The target is a DUF3800 domain-containing protein from Methanomassiliicoccales.

Target sequence: MTGLIAIDESGDLGPSGSKYFSIAAIIMLRPRNLKKASDMLPNGEERKWHNSTPVFRRNLLETLSELSFNVVYTVVNKNEPLNHHPIYGNKLYEEVLREVLSDAMEYLPCKDVNIFLDGCGFIKLDRFRQIVSEEASKHEVNTKQVHKVFSNQNKCIQLVDFIAGASRAKNEYNDDTIDIITKRVSVARRR

Starting minibinder: MMVERLRDEDGNVYFEVEIPEVDSDGDPGSTATATVYLNDPDFLDQAFLAFLVLGGRSAEVMEAMLDAARDEGDDELYDELYALVYEN

Co-folded model of the target and the binder:
């Protein structure tokens, strides 16, 4: 039995732009559990949190809240130092990614996993695989498929985009949409 | 291009599914291949994962897998695959 972890981020990594940065992951044993939510996403078009109406956002998260999976996420206030040391850019990304991977692997219900990361420019594939290997070793997890993927071709990434976006919007704009999926959130960290 | 149906030495049907990868700059990287066996007890979840991760390209993979289930005479698997794709 091979589980699934899908990972996406929200927000800017530099000292300007958004105040908050977030990485979220979904964790599940059976990808079929996502069918009802994935069916809400159009084929051949990318649907994202940012470009979706409030009604669609709420309907999608309500559907997700009824499905069997786990969520972990970390949201960082970039203007307040993590452990009194401000971190930006790729180092911020890697620190948060490692924390989210560790949390996700803790809630993985099996030993074998496929991992998909949004195909961002913030981390090289070899570096991502190195971090995944290190965290998997700590959690006694066997990684199978580990890929950076195009979000427009990956409905898992599109679903986690909504979670990452919602987690950031709670802190950035006081948007409570993320609260809809509280019963699926296993770890929510705010820094 | 996304999927090839094959048989192993014991006659088991399997698929090689191409997974396009993204490099650090957001460009197409190398193509990885996932192997999925038709008789795998987890086949339905592996097939559905392929549908999710291939987006609009999943029609080719789905049709290949449905055709294989029909060709092997596995009506139950065919109906389950069909429901995954065409039923809400």
């Amino acid at each position: 039995m091979t589980g699934l972890i899908a990972i996406d981020e929200s927000g800017d990594l530099g000292p300007s732009g958004s105040k908050y940065f977030s990485i979220a992951a979904i964790i599940m044993l059976r990808p079929r559990n996502l069918k009802k939510a994935s069916d809400m996403l159009p084929n051949g078009e990318e649907r994202k949190w940012h470009n979706s109406t409030p009604v669609f956002r709420r309907n999608l998260l309500e559907t997700l809240s009824e499905l069997s999976f786990n969520v972990v996420y970390t949201v960082v206030n970039k203007n307040e130092p993590l452990n009194h040391h401000p971190i930006y850019g790729n180092k911020l990304y890697e620190e948060v990614l490692r924390e989210v991977l560790s949390d996700a692997m803790e809630y993985l219900p099996c030993k074998d996993v496929n991992i998909f990361l949004d195909g961002c420019g913030f981390i090289k594939l070899d570096r991502f695989r190195q971090i995944v290997s290190e965290e998997a070793s700590k959690h006694e997890v066997n990684t199978k498929q580990v890929h950076k993927v195009f979000s427009n071709q990956n409905k898992c990434i599109q679903l986690v985009d909504f979670i990452a976006g919602a987690s950031r919007a709670k802190n950035e704009y006081n948007d409570d949409t993320i609260d809809i999926i509280t019963k699926r959130v296993s770890v929510a960290r705010r820094r | 291009m996304m999927v090839e149906r094959l048989r192993d030495e014991d006659g088991n049907v399997y698929f090689e599914v191409e997974i396009p990868e993204v490099d650090s700059d957001g460009d197409p990287g190398s193509t990885a291949t996932a192997t999925v066996y038709l008789n795998d007890p987890d086949f339905l979840d592996q097939a559905f994962l392929a549908f999710l991760v291939l987006g609009g390209r999943s029609a080719e993979v789905m049709e290949a897998m449905l055709d294989a289930a029909r060709d092997e005479g596995d009506d139950e698997l065919y109906d389950e695959l069909y429901a995954l794709v065409y039923e809400n």

All structures and binding effects here are model predictions, so experiments might show something different.

Problem: Binder Thr33, in strand 3, only grazes target Gln145. Is Thr33→Val predicted to hold the target more firmly than the reference (the best design so far, initially the starting one)?

Solution: No, about as firmly. Valine also just brushes Gln145, suggesting that the threonine hydroxyl contributes little. The mutation is dropped.

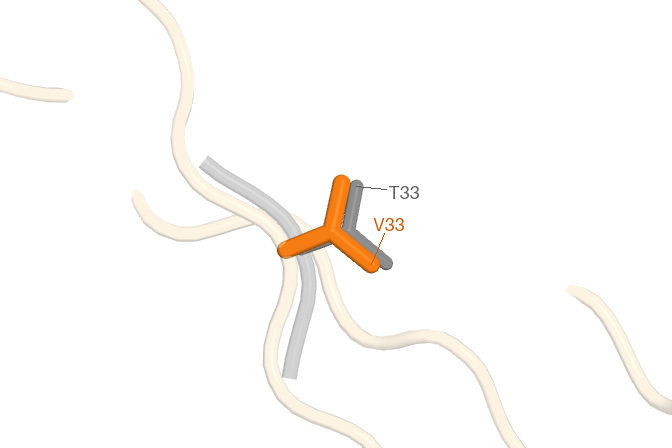
Thr33→Val, with the old side chain gray and the new one orange; target residues, blue in close-ups, are too distant to appear here. Only one of the repeated predictions is pictured each time, with dashes for its possible hydrogen bonds; the text goes by what most predictions agree on, which may be fewer bonds.

Problem: Binder Glu21 forms a salt bridge with target Arg129 and a hydrogen bond with His147, while binder Ser24 and Leu44 touch target Lys124 and Arg32, respectively. Can a variant with Glu21→Lys, Ser24→Thr and Leu44→Ala out-bind the reference in the model?

Solution: No, it falls far short, and no reliable binding arrangement emerges. Lysine may repel Arg129, though the three mutations cannot be separated.

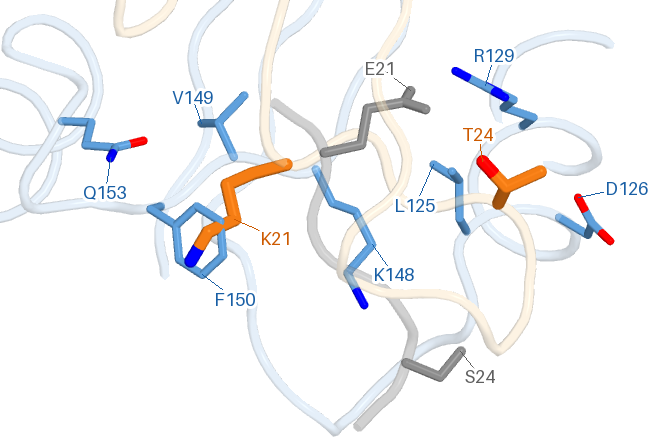
Glu21→Lys and Ser24→Thr, overlaid on the reference pose near target Leu125, Arg129 and Lys148.

Problem: Binder Ala32 skims target His147. In helix 1, Leu44 meets target Arg32, and Leu49 nestles against target Leu4, Pro31 and Phe116. Assess whether Ala32→Ile, Leu44→Gln and Leu49→Arg together are likely to gain or lose affinity.

Solution: A large loss is predicted, and the binder cannot be placed with confidence. Putting a charged arginine against a hydrophobic patch is a plausible cause.

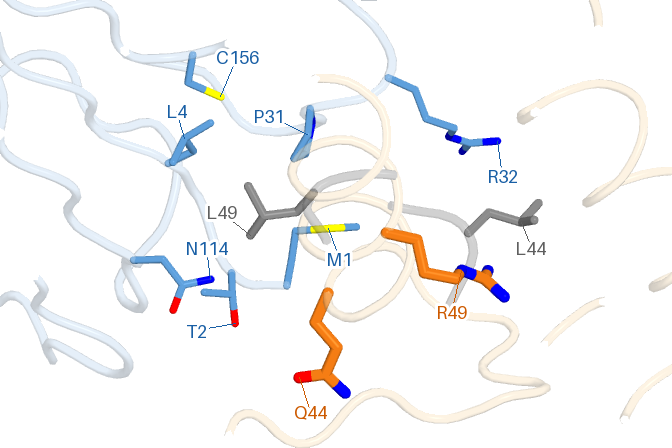
Leu49→Arg and Leu44→Gln, overlaid on the reference pose near target Leu4, Pro31 and Arg32.

Problem: Binder Val22 lies against target Gly119, Val149 and Phe150 and pairs backbones with Lys148. Binder Asp42 touches target Met1, and binder Leu49 covers the patch around target Phe116. How would Val22→Ser, Asp42→Tyr and Leu49→Lys change the modelled interaction?

Solution: They would weaken it greatly, leaving the docking uncertain. Two nonpolar contact residues become polar or charged, which probably costs hydrophobic burial, though the tyrosine may also contribute.

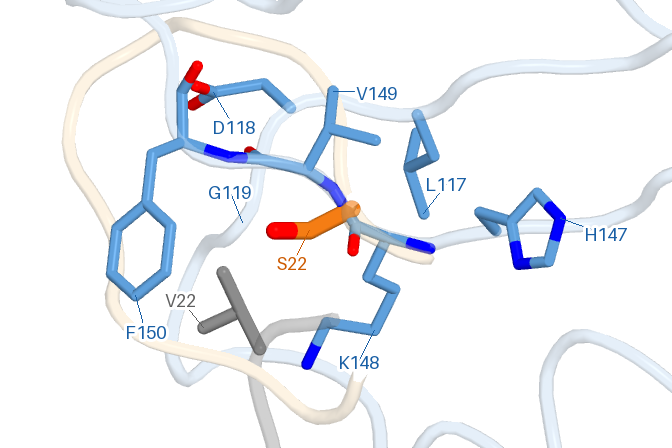
Val22→Ser, overlaid on the reference pose near target Gly119, Lys148, Val149 and Phe150.

Problem: Binder loop residue Pro28 rests on target Phe150. Would you expect Pro28→Ala to leave the target more firmly bound?

Solution: No, predicted binding is about the same, so the reference stays. Alanine keeps the Phe150 contact, suggesting that the proline ring is dispensable.

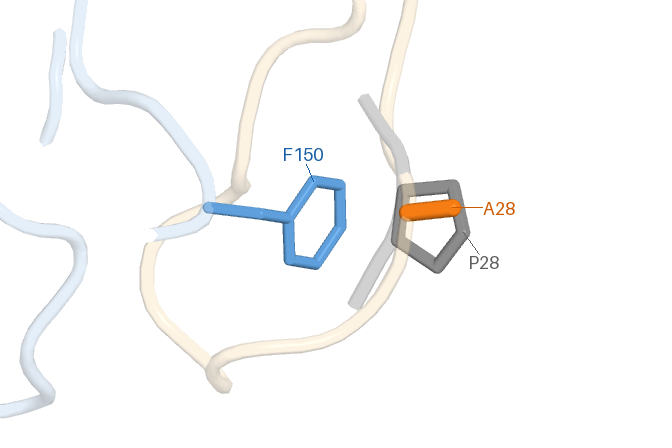
Pro28→Ala beside target Phe150.

Problem: Binder Asp42, in the loop before helix 1, contacts target Met1. Can the Asp42→Gly variant be expected to out-bind the reference?

Solution: No, it falls short in the prediction, with no dependable placement on the target. Glycine removes the side chain and may loosen the approach to the helix, whose start an aspartate can help stabilize.

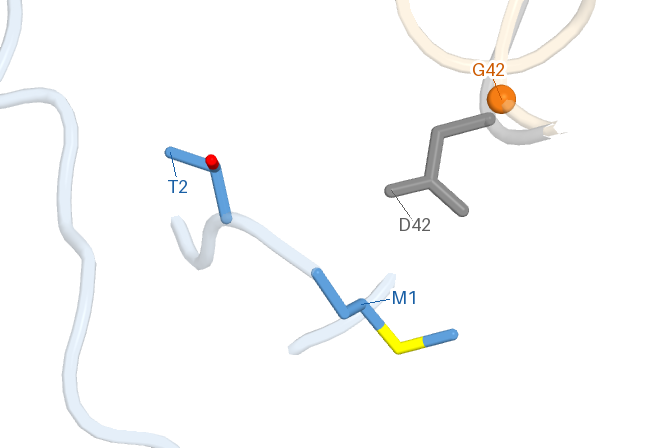
Asp42→Gly beside target Met1 and Thr2.

Problem: Binder Val22 touches target Gly119 and Lys148 through Phe150, binder Ser24 meets target Lys124, and the backbone of binder Glu87 hydrogen-bonds to target Lys35. Assess the likely affinity change from Val22→Ala, Ser24→Asp and Glu87→Asp.

Solution: Predicted affinity roughly holds, and the reference stays. Ala22 keeps the backbone pairing with Lys148 but loses Gly119 and Val149. Asp24 adds hydrogen bonds to target Leu125 and Lys148, and Asp87 retains the Lys35 bond. Gains and losses may cancel.

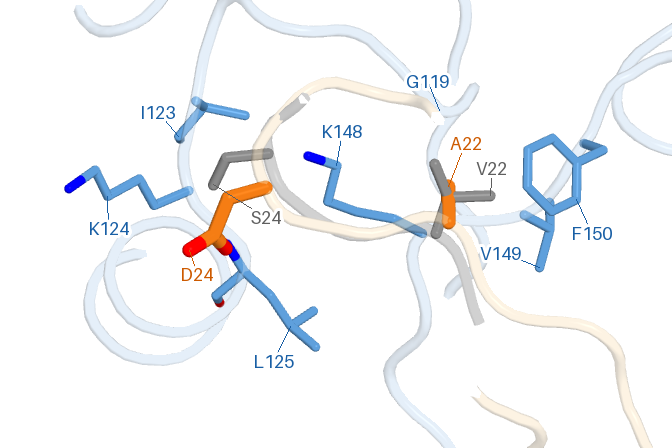
Val22→Ala and Ser24→Asp among target Lys124, Leu125, Lys148 and Phe150.

Problem: Binder Ser24 sits in a loop against target Lys124. Does Ser24→Leu give a firmer predicted grip than the reference has?

Solution: Yes, and this variant becomes the reference. Leu24 touches target Gly121 as well as Lys124. Binder Glu21 and Asp23 gain contacts with target Leu125, and binder Asp25 pairs backbones with target Cys120, although binder Pro28 leaves target Phe150. The larger nonpolar side chain seems to seat the whole loop better.

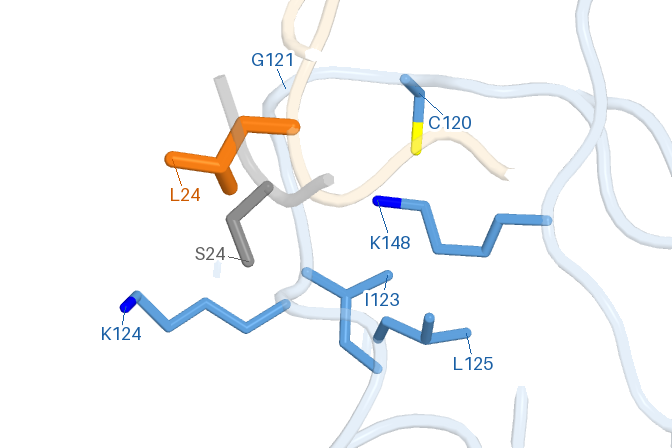
Ser24→Leu among target Cys120, Gly121, Lys124 and Leu125.

Problem: Binder Leu24 touches target Gly121 and Lys124, binder Asp25 pairs with target Cys120, and the binder's terminal Asn88 grazes target Lys35 and Asp39. Can Leu24→Asp, Asp25→Glu and Asn88→Arg together beat the reference's computed binding?

Solution: No, the variant falls short. Arg88 hydrogen-bonds to the Asp39 backbone, but Asp24 loses Gly121 and Glu25 has no lasting target contact. Binder Glu21 and Asp23 also release target Leu125, so removing leucine probably unseats the loop.

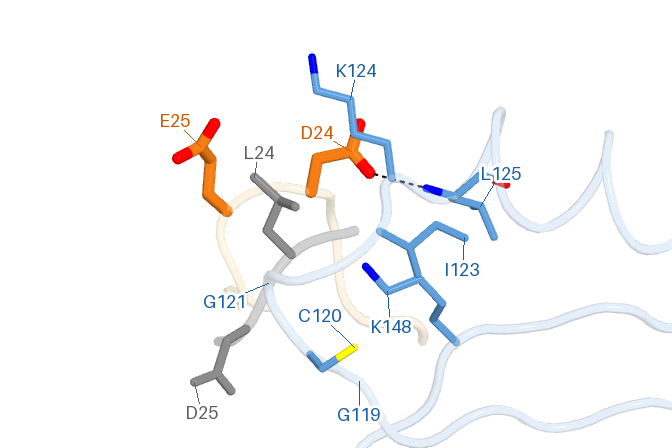
Leu24→Asp and Asp25→Glu near target Cys120, Gly121 and Lys124.

Problem: Binder Glu18 and Asp40 make no steady contact with the target, whereas Leu24 lies on target Gly121 and Lys124. Assess whether a variant with Glu18→Gln, Leu24→Asp and Asp40→Glu is likely to gain or lose affinity.

Solution: It is predicted to lose affinity. Gln18 and Glu40 stay unengaged, while Asp24 bonds to the backbone of target Leu125 but gives up Gly121. Two weaker variants now share Leu24→Asp, making it the likeliest cause.

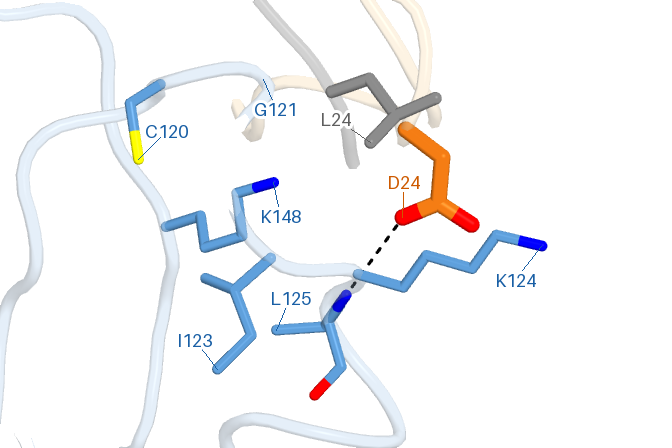
Leu24→Asp near target Gly121, Lys124 and Leu125.

Problem: Binder Asp25 pairs backbones with target Cys120, while Ala50 and Phe51 in binder helix 1 have no consistent target partner. How would Asp25→Glu, Ala50→Tyr and Phe51→His change the predicted interaction?

Solution: They would strengthen it, and all three enter the reference. Glu25 keeps the Cys120 bond, Tyr50 brushes target Gln145, and His51 remains unengaged. Binder Leu24 and Leu52 newly reach target Ile123 and Leu34, respectively. A subtle repositioning may explain the gain, but no single mutation can be credited.

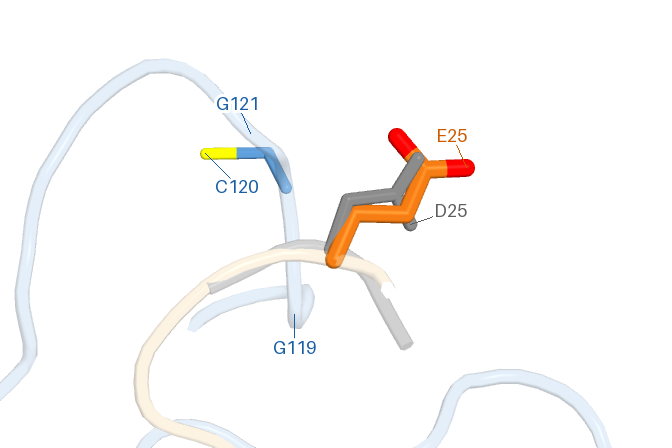
Asp25→Glu beside target Gly119, Cys120 and Gly121.

Problem: Binder Asp45, in helix 1, forms salt bridges with target Arg30 and Arg32, bonds to the Arg32 backbone and touches target Pro31. In the model, does Asp45→Lys hold the target more firmly?

Solution: No, far less firmly, and no trustworthy complex results. The charge reversal presumably turns attraction to two arginines into repulsion.

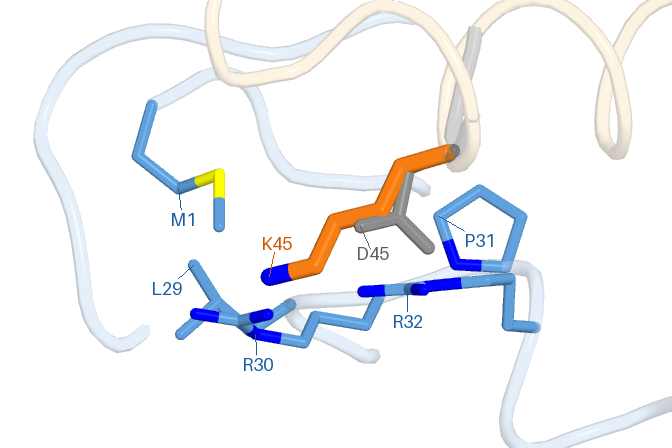
Asp45→Lys, overlaid on the reference pose near target Arg30, Pro31 and Arg32.

Problem: Binder Asp45 bridges target Arg30 and Arg32, while binder Leu54 and Arg57 only skim target Gln153. Can the variant with Asp45→Leu, Leu54→Ile and Arg57→Gln be predicted to out-bind the reference?

Solution: No, it falls far short, with its position unresolved. Leucine is uncharged, so losing the salt bridges may be damaging even without repulsion, although the other mutations could share the blame.

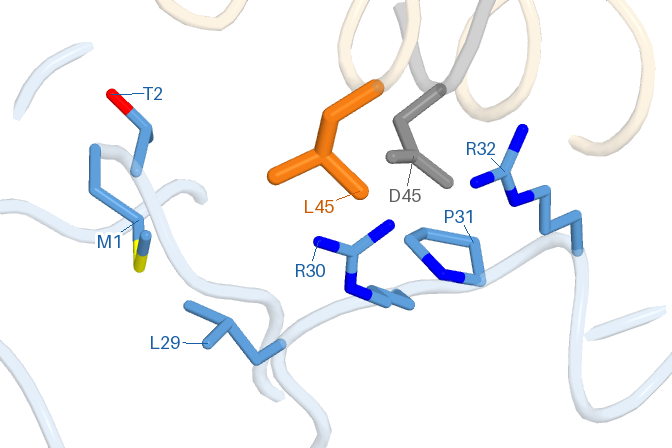
Asp45→Leu near target Arg30, Pro31 and Arg32.

Problem: Glu87, near the binder's end, hydrogen-bonds through its backbone to target Lys35. Assess whether Glu87→Asp alone is likely to raise or lower affinity.

Solution: Likely neither; predicted affinity holds, and the reference is unchanged. Asp87 makes the same backbone bond, which probably explains why side-chain length matters little.

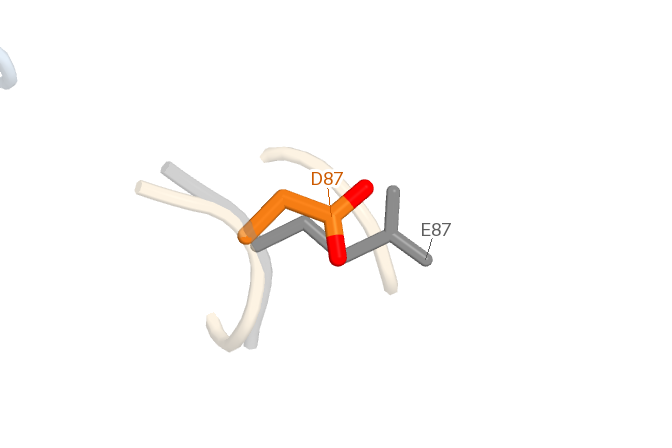
Glu87→Asp, with no target residue near enough to be drawn.

Problem: Binder Leu52 fits against target Leu34, Lys155 and Cys156 and pairs backbones with Lys155. Binder Leu54 and Ala83 lightly touch target Gln153 and Lys35, respectively. How would Leu52→Ala, Leu54→Gln and Ala83→Lys change the computed interaction?

Solution: They would weaken it sharply. Ala52 keeps only the backbone bond, while Gln54 and Lys83 remain marginal. Binder Leu49 also loses target Pro31, and binder Val53 loses target Asn154. Removing the bulk of Leu52 is the most plausible cause.

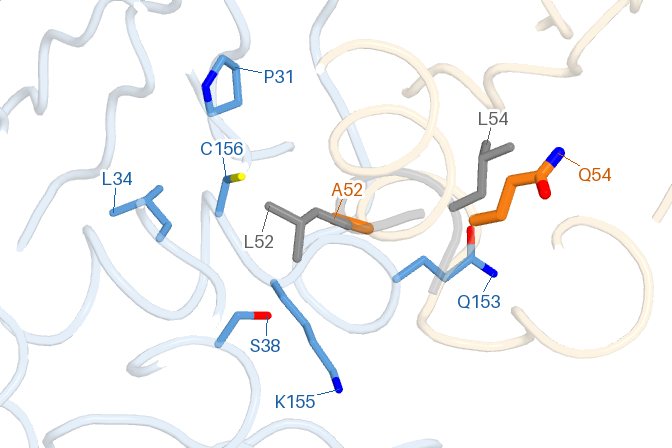
Leu52→Ala and Leu54→Gln among target Leu34, Gln153, Lys155 and Cys156.

Problem: In the reference, binder Pro28 and Ala69 lack stable target contacts, and Asn88 barely reaches target Lys35 and Asp39. Would you expect firmer binding from Pro28→Ser, Ala69→Leu and Asn88→Arg?

Solution: Yes, predicted binding is firmer, and all three are carried forward. Arg88 lies against Asp39 and hydrogen-bonds to its backbone, Ser28 grazes target Phe150, and Leu69 stays off the interface. Arginine may suit this acidic spot, but it is never tested alone and also appears in an earlier, weaker variant.

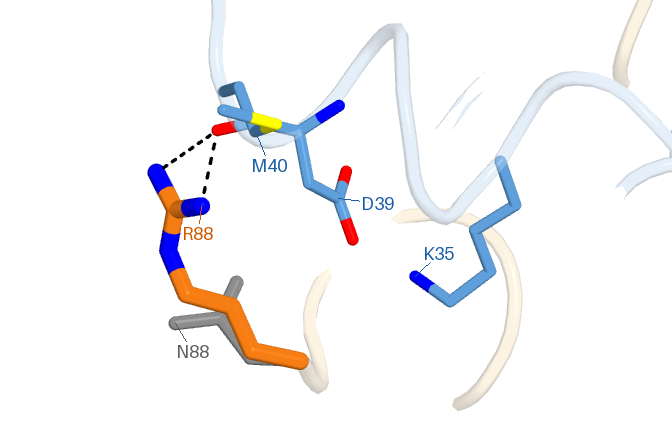
Asn88→Arg beside target Lys35, Asp39 and Met40.

Problem: Binder Glu25 pairs backbones with target Cys120, binder Asp27 brushes target Phe150, and Met65 in binder helix 2 has no regular target contact. Can a variant with Glu25→Asp, Asp27→Asn and Met65→Phe out-bind the reference in the model?

Solution: No, it falls short. Asp25 lets go of Cys120, Asn27 stays marginal and Phe65 unengaged, though binder Leu24 gains target Ile123. The lost bond may matter, but aspartate makes it in an earlier reference, so the contacts do not fully explain the result.

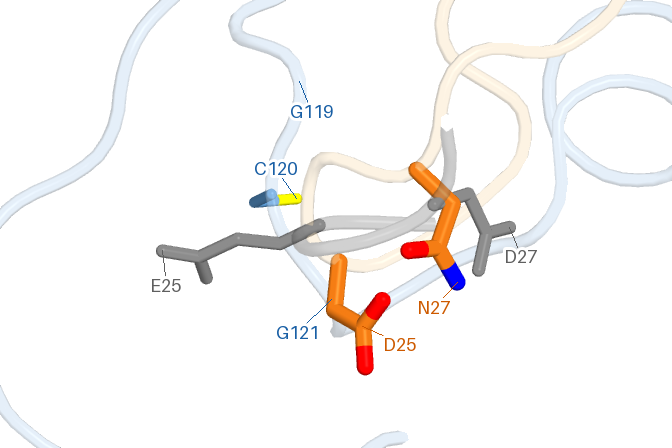
Glu25→Asp and Asp27→Asn, with target Gly119, Cys120 and Gly121.

The best design overall carries Ser24→Leu, Asp25→Glu, Pro28→Ser, Ala50→Tyr, Phe51→His, Ala69→Leu and Asn88→Arg, and is predicted to bind far better than the starting one.

Final sequence: MMVERLRDEDGNVYFEVEIPEVDLEGDSGSTATATVYLNDPDFLDQAFLYHLVLGGRSAEVMEAMLDALRDEGDDELYDELYALVYER

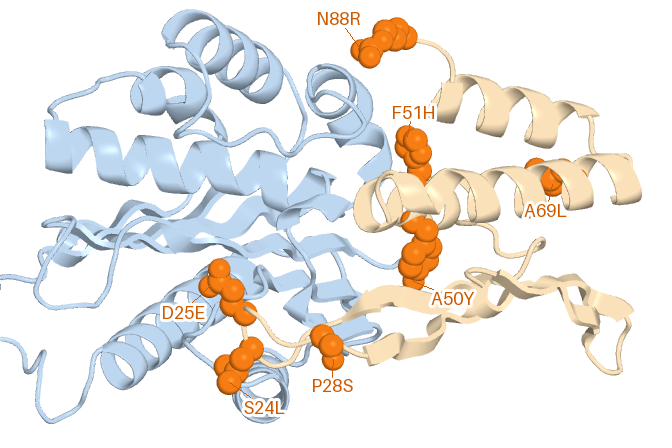
The final complex, with the target pale blue, the binder pale orange and side chains that differ from the start as orange spheres.

The predictions favor a binder that grips this target in two main places. One is binder helix 1, with an acidic Asp45 facing target Arg30 and Arg32, and bulky nonpolar residues alongside: Leu49 on target Leu4, Pro31 and Phe116, and Leu52 on target Leu34 and Cys156. The other is binder strand 2 and its following loop, where Glu21 pairs with target Arg129, a nonpolar Leu24 covers target Gly121 and Lys124, and the backbones of positions 22 and 25 bond to target Lys148 and Cys120. Binder Arg88 may add a useful edge contact, while positions 28, 33 and 87 tolerate the modest changes tried.

Single mutations argue against lysine at binder position 45 and glycine at 42. Less directly, the combined variants warn against a positive charge at 21 or 49, the loss of the acid at 45, and trading leucine for aspartate at 24 or alanine at 52.